# Minibinder variants against the VPS9 domain of mouse Ras and Rab interactor 3

The target was the VPS9 domain of mouse Ras and Rab interactor 3. The site was a largely helical surface where nonpolar and aromatic side chains lay among acidic ones, and an 88-residue minibinder faced it mainly with helices 1 and 2. All structures and binding effects described here were predicted by computation rather than measured.

Target sequence: HSRDGSLQQLKENQLVVLATTTTDLGVTTSVPEVAVMEKILQKLTSMHKAYSPGKKISILLKTCKLIYDSMALGNPGKPYGADDFLPVLMYVLARSNLTEMLLNVEYMMELMDPALQLGEGSYYLTTTYGALEHIKNYDKITVT

Starting binder: SVLARLRFILDVLYERFLRLRRRARGPAEKRRKALMYAVQAVSLARGYMERTVFSEDERREVRRMVVDFTRRAGLSEDDVAYFRRFLD

Here is the predicted structure of the unmutated complex.
């Protein structure tokens, strides 16, 4: 599919996700507080401005770890898995610039050094791409 | 389910791989794309296994999903075996 069609669907469903409660989105932990959310969004802006895929992936990794920290802080002592992370990531992404997000994620996926792809950054990059697809297809097929 | 979410993302990666493979300018570029996406599939699956308590049956299913991905991407059986080992 063309990028224009993908971006249009993503932006349309961004509004649907924004209107969805955290419970219906599948959040069973906690979302970042306002101050943390602002920091996260500032990091994403820095990621979009960085020149190299390696730098962008590093910032993405740090951003994703802030999201995990927010989940842990709100729910001390509870174990968290990959399934707990995705709904919170969707919540965060829906409040960000999804056009820039999609462009930069696709850029990183195509230009990342193969030697670095087996690291933790690749996991978060791929999960983020999956989250964007969840938002793009968020017309009740993928909910809950 | 956790497995259903993993399967969804793997399918998303595979569909993107197919679109980009069609644009590839020859067998070498097609193979490079297949290797790139196999690494991403393995990294995703390994990340899930590190962050989720899976039963033995579920771990087998995760490995099967990745093996299927690498085979459908057109990688050799040597490549498939190489990638599978990251999930042991």
């Amino acid at each position: 599919h063309s990028r224009d069609g993908s971006l249009q669907q993503l932006k349309e469903n961004q509004l649907v996700v924004l209107a969805t409660t955290t419970t219906d989105l599948g959040v069973t932990t906690s979302v970042p507080e306002v101050a943390v959310m602002e920091k996260i969004l500032q990091k994403l802006t820095s990621m979009h401005k960085a020149y190299s895929p390696g730098k962008k992936i590093s910032i993405l990794l740090k951003t994703c770890k802030l999201i995990y920290d927010s989940m842990a802080l709100g729910n001390p002592g509870k174990p968290y898995g990959a399934d707990d992370f995705l709904p919170v990531l969707m919540y965060v992404l829906a409040r960000s610039n999804l056009t820039e997000m999609l462009l930069n994620v696709e850029y990183m996926m195509e230009l990342m050094d193969p030697a670095l792809q087996l690291g933790e950054g690749s996991y978060y990059l791929t999960t983020t791409y999956g989250a964007l697809e969840h938002i793009k297809n968020y017309d009740k097929i993928t909910v809950t | 389910s956790v497995l259903a979410r993993l399967r969804f993302i793997l399918d998303v990666l595979y569909e993107r791989f197919l679109r980009l493979r069609r644009r590839a300018r020859g067998p070498a570029e097609k193979r490079r794309k297949a290797l790139m996406y196999a690494v991403q599939a393995v990294s995703l699956a390994r990340g899930y296994m590190e962050r989720t308590v899976f039963s033995e049956d579920e771990r087998r299913e995760v490995r099967r999903m990745v093996v299927d991905f690498t085979r459908r991407a057109g990688l050799s059986e040597d490549d498939v075996a190489y990638f599978r080992r990251f999930l042991d």

Each design was built from and compared with the current lead, initially the starting binder. Mutations were carried forward only where stated.

## F8T

F8T was predicted to weaken binding slightly. In binder helix 1, Phe8 had rested against target Glu133 and His134, whereas threonine only grazed His134. Binder Ile9 also lost contact with target Gly130. A small, β-branched residue may have suited this helical position poorly.

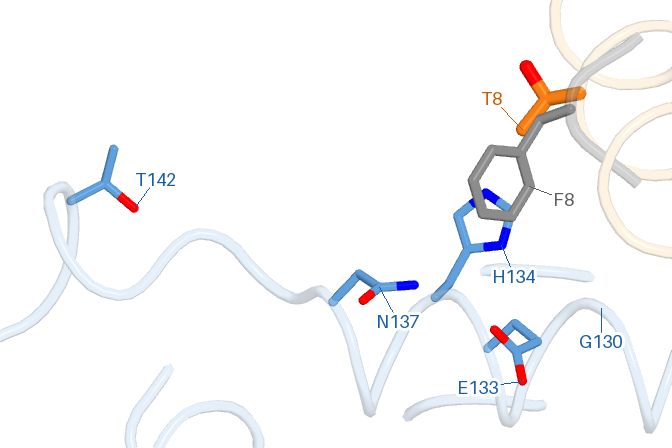
F8T near target Gly130, Glu133 and His134, with the old side chain gray, the new one orange and target residues blue. Dashes in these pictures mark polar contacts in a single prediction; a bond that most other predictions lack is treated as absent in the text.

## R5F

The R5F variant was expected to bind about as well as the current lead. In helix 1, Arg5 had contacted target Pro87 and formed a salt bridge with Asp83. Phenylalanine instead lay against target Ala82, Asp83 and Leu86, so nonpolar contact may have offset the lost charge pair.

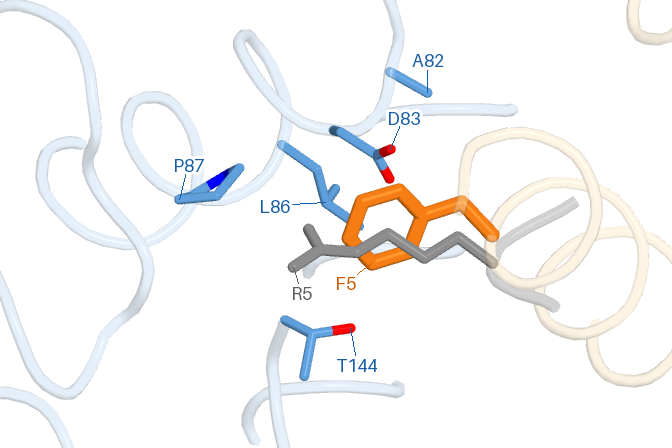
R5F near target Ala82, Asp83, Leu86 and Pro87.

## R51M

According to the model, R51M likely diminished binding. In helix 2, Arg51 had paired with target Glu120 and touched Gly81 and Tyr123. Methionine kept the latter contacts and added target Tyr68, but lost the salt bridge. This partly polar patch may have preferred a side chain capable of hydrogen bonding.

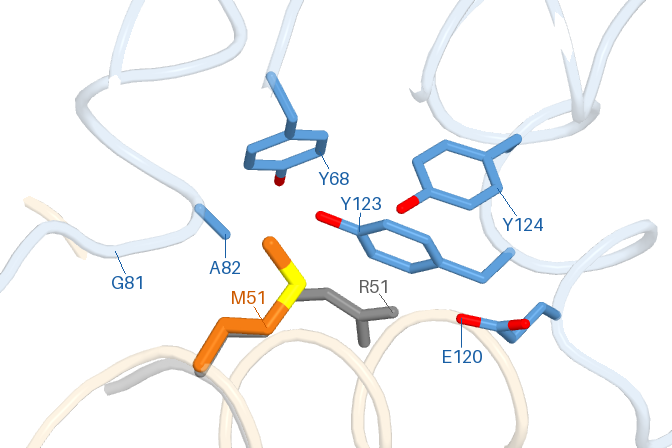
R51M near target Tyr68, Gly81, Glu120 and Tyr123.

## I9T/M36Y

I9T/M36Y gave a large predicted loss of affinity. In helix 1, Ile9 had covered target Gly130, which threonine scarcely reached. In helix 2, Met36 had contacted target Glu110, whereas tyrosine met Met109, Met112 and Gln117 and hydrogen-bonded to the Met109 backbone. Either reduced nonpolar cover or the bulkier ring could have been responsible.

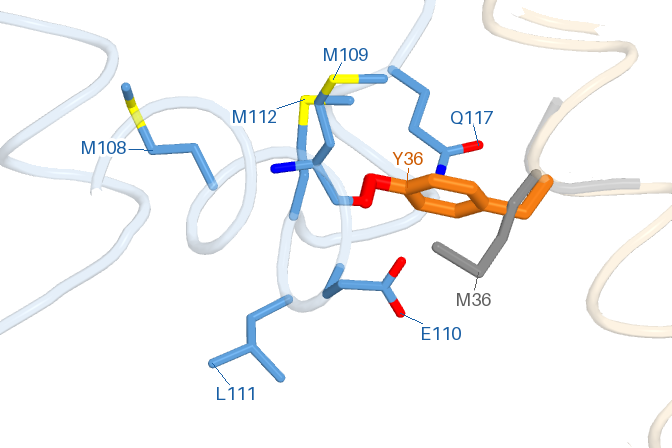
M36Y near target Met109, Glu110, Met112 and Gln117.

## V2A

The V2A variant was modelled as the stronger binder and became the current lead. Both valine and alanine, at the start of helix 1, touched target Asp83, while binder Arg5 exchanged its Asp83 salt bridge for a hydrogen bond to that residue's backbone. These contacts did not clearly explain the gain, although alanine's greater helix propensity may have helped.

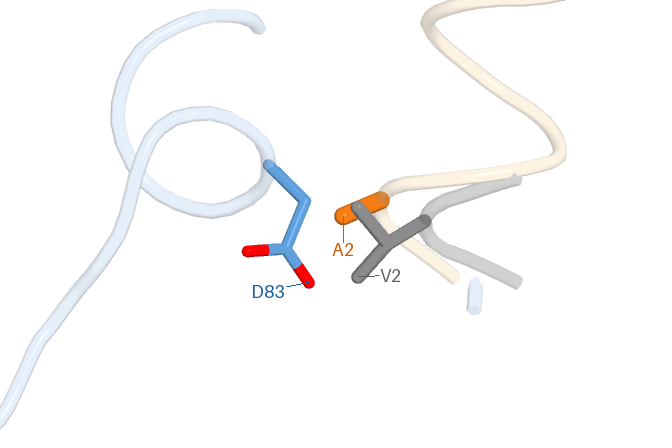
V2A beside target Asp83.

## R5F on the V2A background

The predicted effect of R5F was to leave binding about as it was. Like arginine, phenylalanine contacted target Asp83, Leu86 and Pro87, but it could not hydrogen-bond to the Asp83 backbone. That bond therefore appeared dispensable.

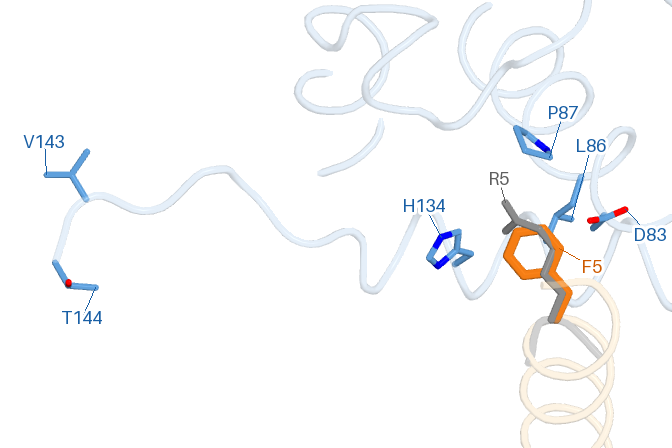
R5F near target Asp83, Leu86, Pro87 and His134.

## R51H

The R51H variant was expected to bind about as avidly as the current lead. Histidine lost the salt bridge to target Glu120, kept Tyr123 and added Tyr68. Methionine had also lost this bridge, which suggested that a polar ring was a better substitute for arginine beside these tyrosines.

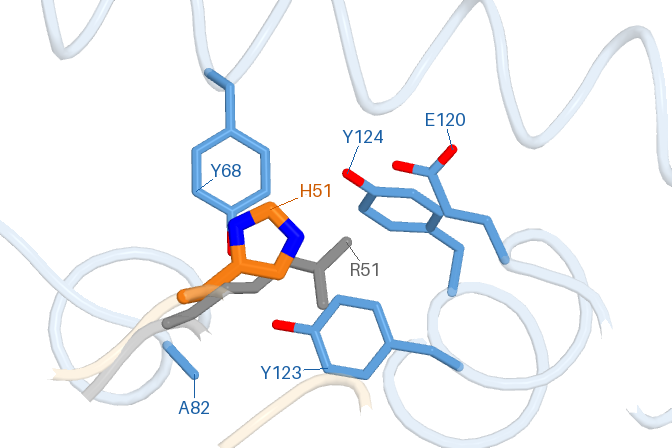
R51H near target Tyr68, Glu120 and Tyr123.

## Q40L

In the model, Q40L had little effect on binding. Gln40, in helix 2, had only brushed target Met109, Ser122 and Thr126, while leucine packed against Met109, Met112 and Thr126. Binder Val39 and Ser43 lost their contacts with target Gln117, possibly cancelling any benefit.

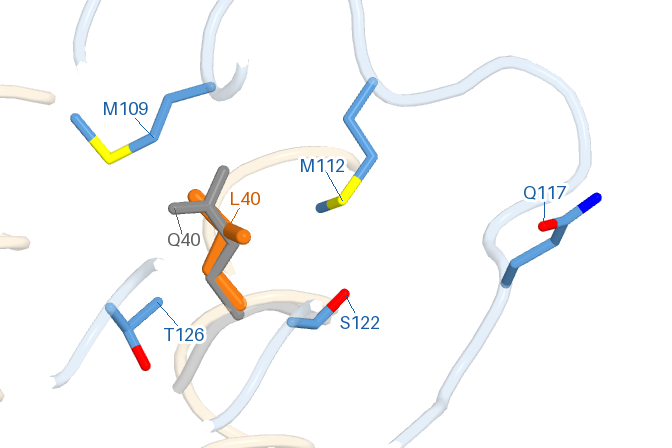
Q40L near target Met109, Met112, Gln117 and Thr126.

## L44Q/Y48L

L44Q/Y48L produced a large drop in predicted affinity. In helix 2, Leu44 had lain against target Tyr123 and Thr126, and binder Tyr48 against target Ala82 and Tyr123. The variant could not be placed reliably on the target, leaving its contacts unknown. Adding polarity and removing a ring plausibly disrupted the packing around Tyr123, but the effects could not be separated.

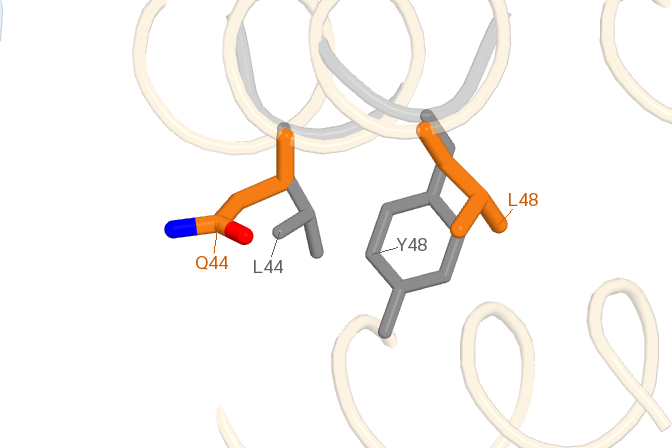
L44Q/Y48L, with the previous binder overlaid on the new pose.

## S1R

The S1R variant was computed to be probably the weaker binder. At the binder's N-terminus, Ser1 had lightly touched target Asp83 and Thr144. Arginine formed salt bridges with target Asp83 and Asp84, yet binder Arg51 lost its bridge to target Glu120. Charge pairs at a flexible end may have been worth little, though the contacts offered no clear explanation.

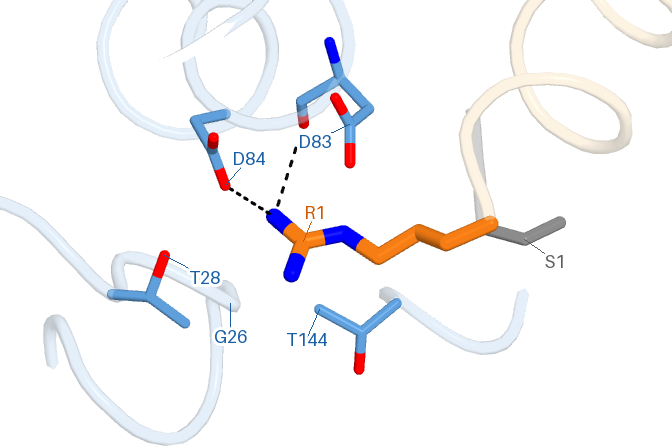
S1R near target Asp83, Asp84 and Thr144.

## G47M

G47M was predicted to weaken binding greatly. Gly47, in helix 2, had made marginal contact with target Tyr123, and methionine pressed against both Glu120 and Tyr123. However, binder Ile9, Ser43 and Leu44 lost contacts with target Gly130, Gln117 and Thr126, respectively. The added bulk may have kept the helices from seating closely.

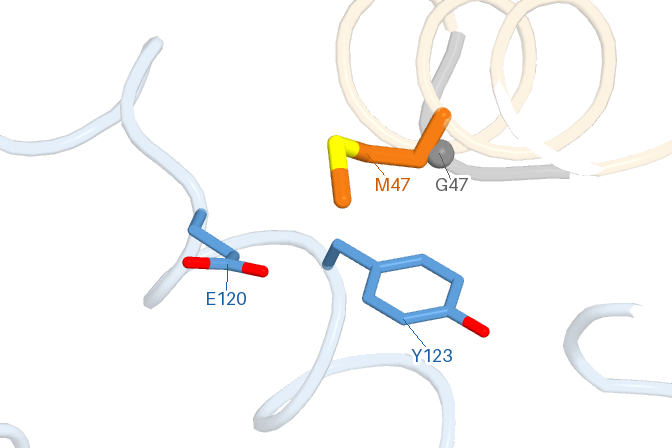
G47M beside target Glu120 and Tyr123.

## R5Q/S43A

The R5Q/S43A variant was expected to bind more avidly than the current lead and replaced it. Binder Gln5 retained arginine's hydrogen bond to the target Asp83 backbone and its Asp83 and Leu86 contacts, but not Pro87. In helix 2, Ala43 stayed against target Ser122 while losing serine's bond to the Gln117 backbone. Binder Arg51 gained a backbone hydrogen bond with target Ala82. Alanine may have stabilized the helix, but this design alone could not assign credit.

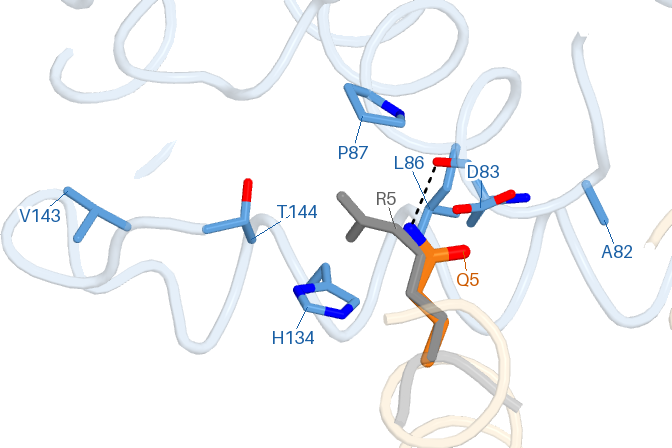
R5Q near target Ala82, Asp83, Leu86 and Pro87.

## Q40H

The model indicated that Q40H likely left binding unchanged. Where binder Gln40 had made only glancing contacts, histidine packed against target Met109 and Thr126 and hydrogen-bonded to the Met109 backbone. As with leucine, closer contact here brought no evident advantage.

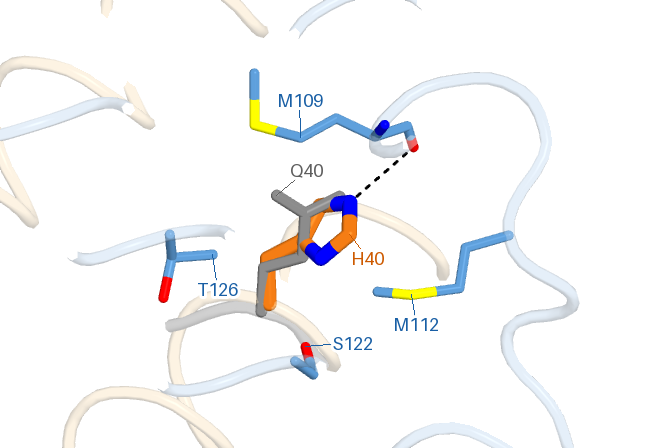
Q40H near target Met109, Met112, Ser122 and Thr126.

## V39S

V39S gave a slight predicted gain in affinity and was carried forward. In helix 2, Val39 had contacted target Leu118, and serine touched both Gln117 and Leu118. Binder Met36 also reached target Gln117, while binder Tyr37 and Gln40 engaged target Met109. The smaller side chain may have let this stretch of helix settle closer.

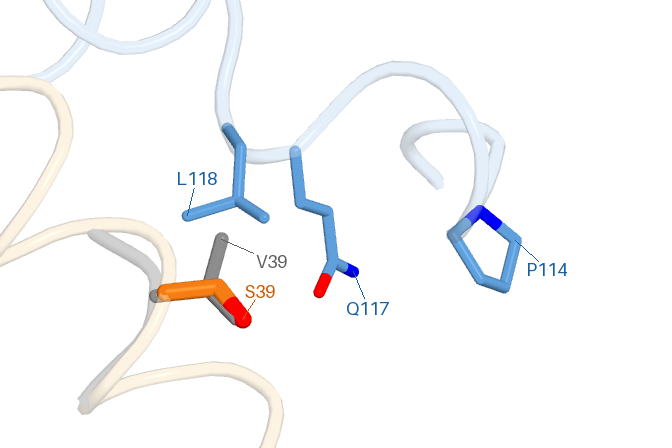
V39S near target Pro114, Gln117 and Leu118.

## Y37L

The Y37L variant was modelled as neither stronger nor weaker than the current lead. Tyr37, in helix 2, had touched target Met109 and hydrogen-bonded to Glu110, whereas leucine made no persistent contact. Either those interactions mattered little, or new ones from binder Gln40 to target Met109 and Gln117 compensated.

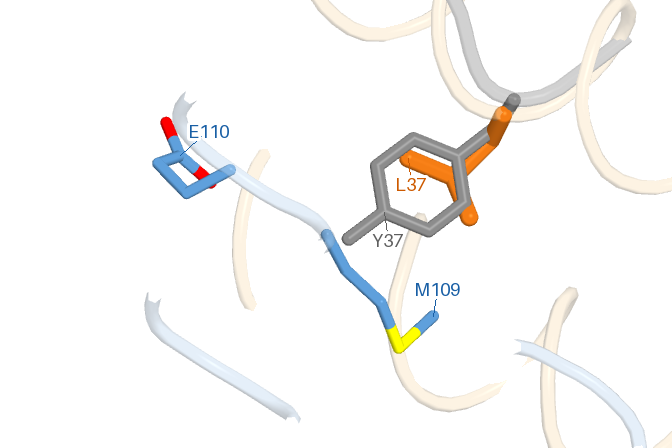
Y37L beside target Met109 and Glu110.

## Q5M/F8H

Q5M/F8H was predicted to leave binding much as it was. Binder Met5 stayed against target Asp83 and Leu86 without glutamine's hydrogen bond. Binder His8 gave up phenylalanine's contacts with target Glu133 and His134 and only skimmed Ile141. That packing thus seemed inessential, although compensation by Met5 could not be excluded.

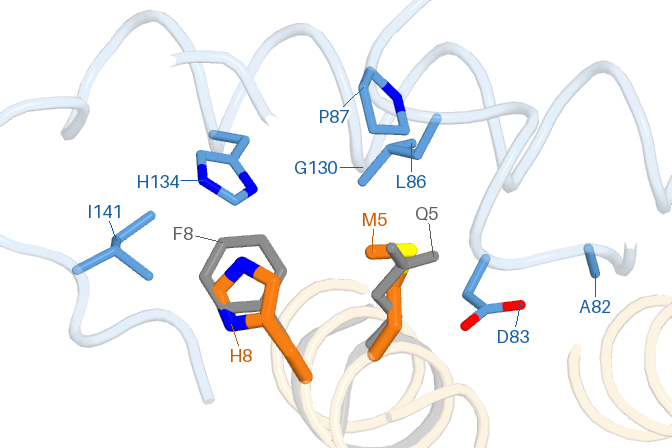
Q5M/F8H near target Asp83, Leu86, His134 and Ile141.

## Q5W

The Q5W variant was expected to bind about as well as the current lead. Tryptophan lost the hydrogen bond to target Asp83 but extended the packing from Asp83 and Leu86 to His134 and Val143. The position apparently had room for a large ring without rewarding it.

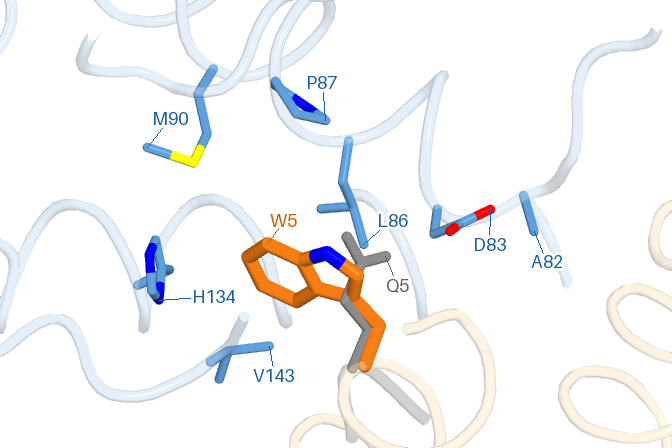
Q5W near target Asp83, Leu86, His134 and Val143.

## Q5R

By the model's estimate, Q5R had no appreciable effect on binding. The restored arginine kept glutamine's interactions with target Asp83 and Leu86 and added Pro87 and Val143. This reversion pointed to S43A as the likelier source of the R5Q/S43A gain, although V39S was now also present.

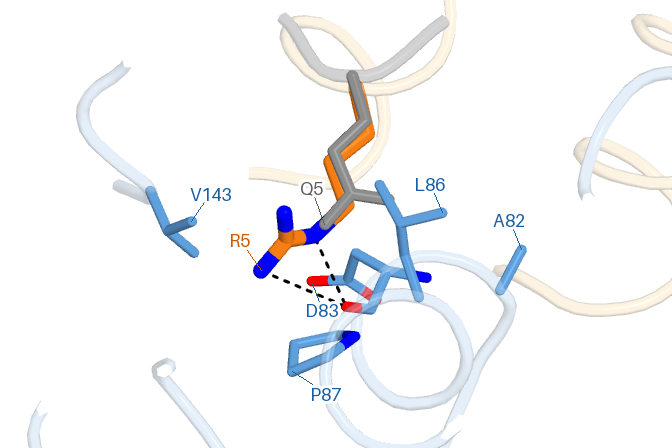
Q5R near target Asp83, Leu86, Pro87 and Val143.

## R51H on the V2A/R5Q/V39S/S43A background

R51H again gave roughly equal predicted affinity. Histidine preserved the backbone hydrogen bond with target Ala82 and the packing against Ala82 and Tyr123, and it added Tyr68. The lost salt bridge to target Glu120 once more appeared replaceable.

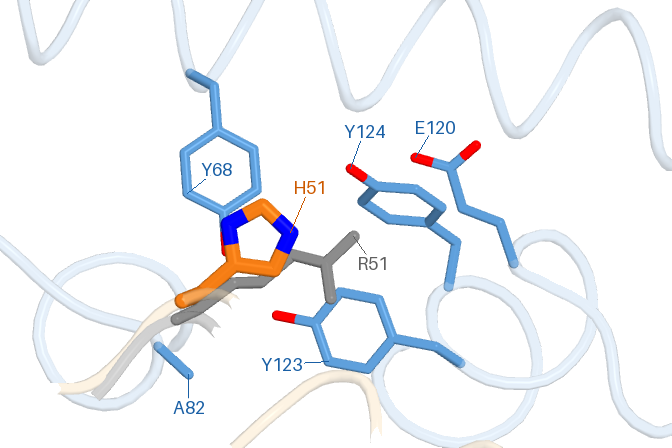
R51H near target Tyr68, Ala82, Glu120 and Tyr123.

## V2A/R5Q/V39S/S43A and the target's preferences

The best design carried V2A/R5Q/V39S/S43A. It was predicted to bind far better than the starting binder, with a confidently modelled interface.

Final binder: SALAQLRFILDVLYERFLRLRRRARGPAEKRRKALMYASQAVALARGYMERTVFSEDERREVRRMVVDFTRRAGLSEDDVAYFRRFLD

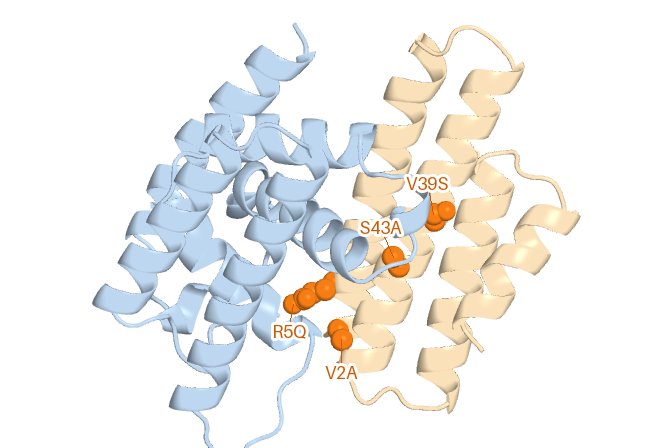
The final complex, with the target pale blue, the binder pale orange and side chains differing from the start as orange spheres.

The predictions favored a nonpolar core, with binder Ile9, Val12 and Leu13 over target Gly130, Tyr129 and Thr126, and binder Leu44 and Tyr48 around target Tyr123. Support for binder positions 9, 44 and 48 came only from paired mutations. Binder Val12 and Leu13 were never varied, nor were Arg16 and Lys33, which offered positive charge to the target's Glu106 and Glu110 patch.

Around this core, the predictions favored small binder residues: alanine at 2 and probably 43, serine at 39 and glycine at 47. Position 51 accepted arginine or histidine, while 5, 37 and 40 tolerated every replacement tried. The predictions argued against methionine at 47 or 51, the I9T/M36Y and L44Q/Y48L pairs, probably arginine at 1 and, mildly, threonine at 8. Overall, a close fit of the helices appeared to matter more than extra salt bridges or larger side chains.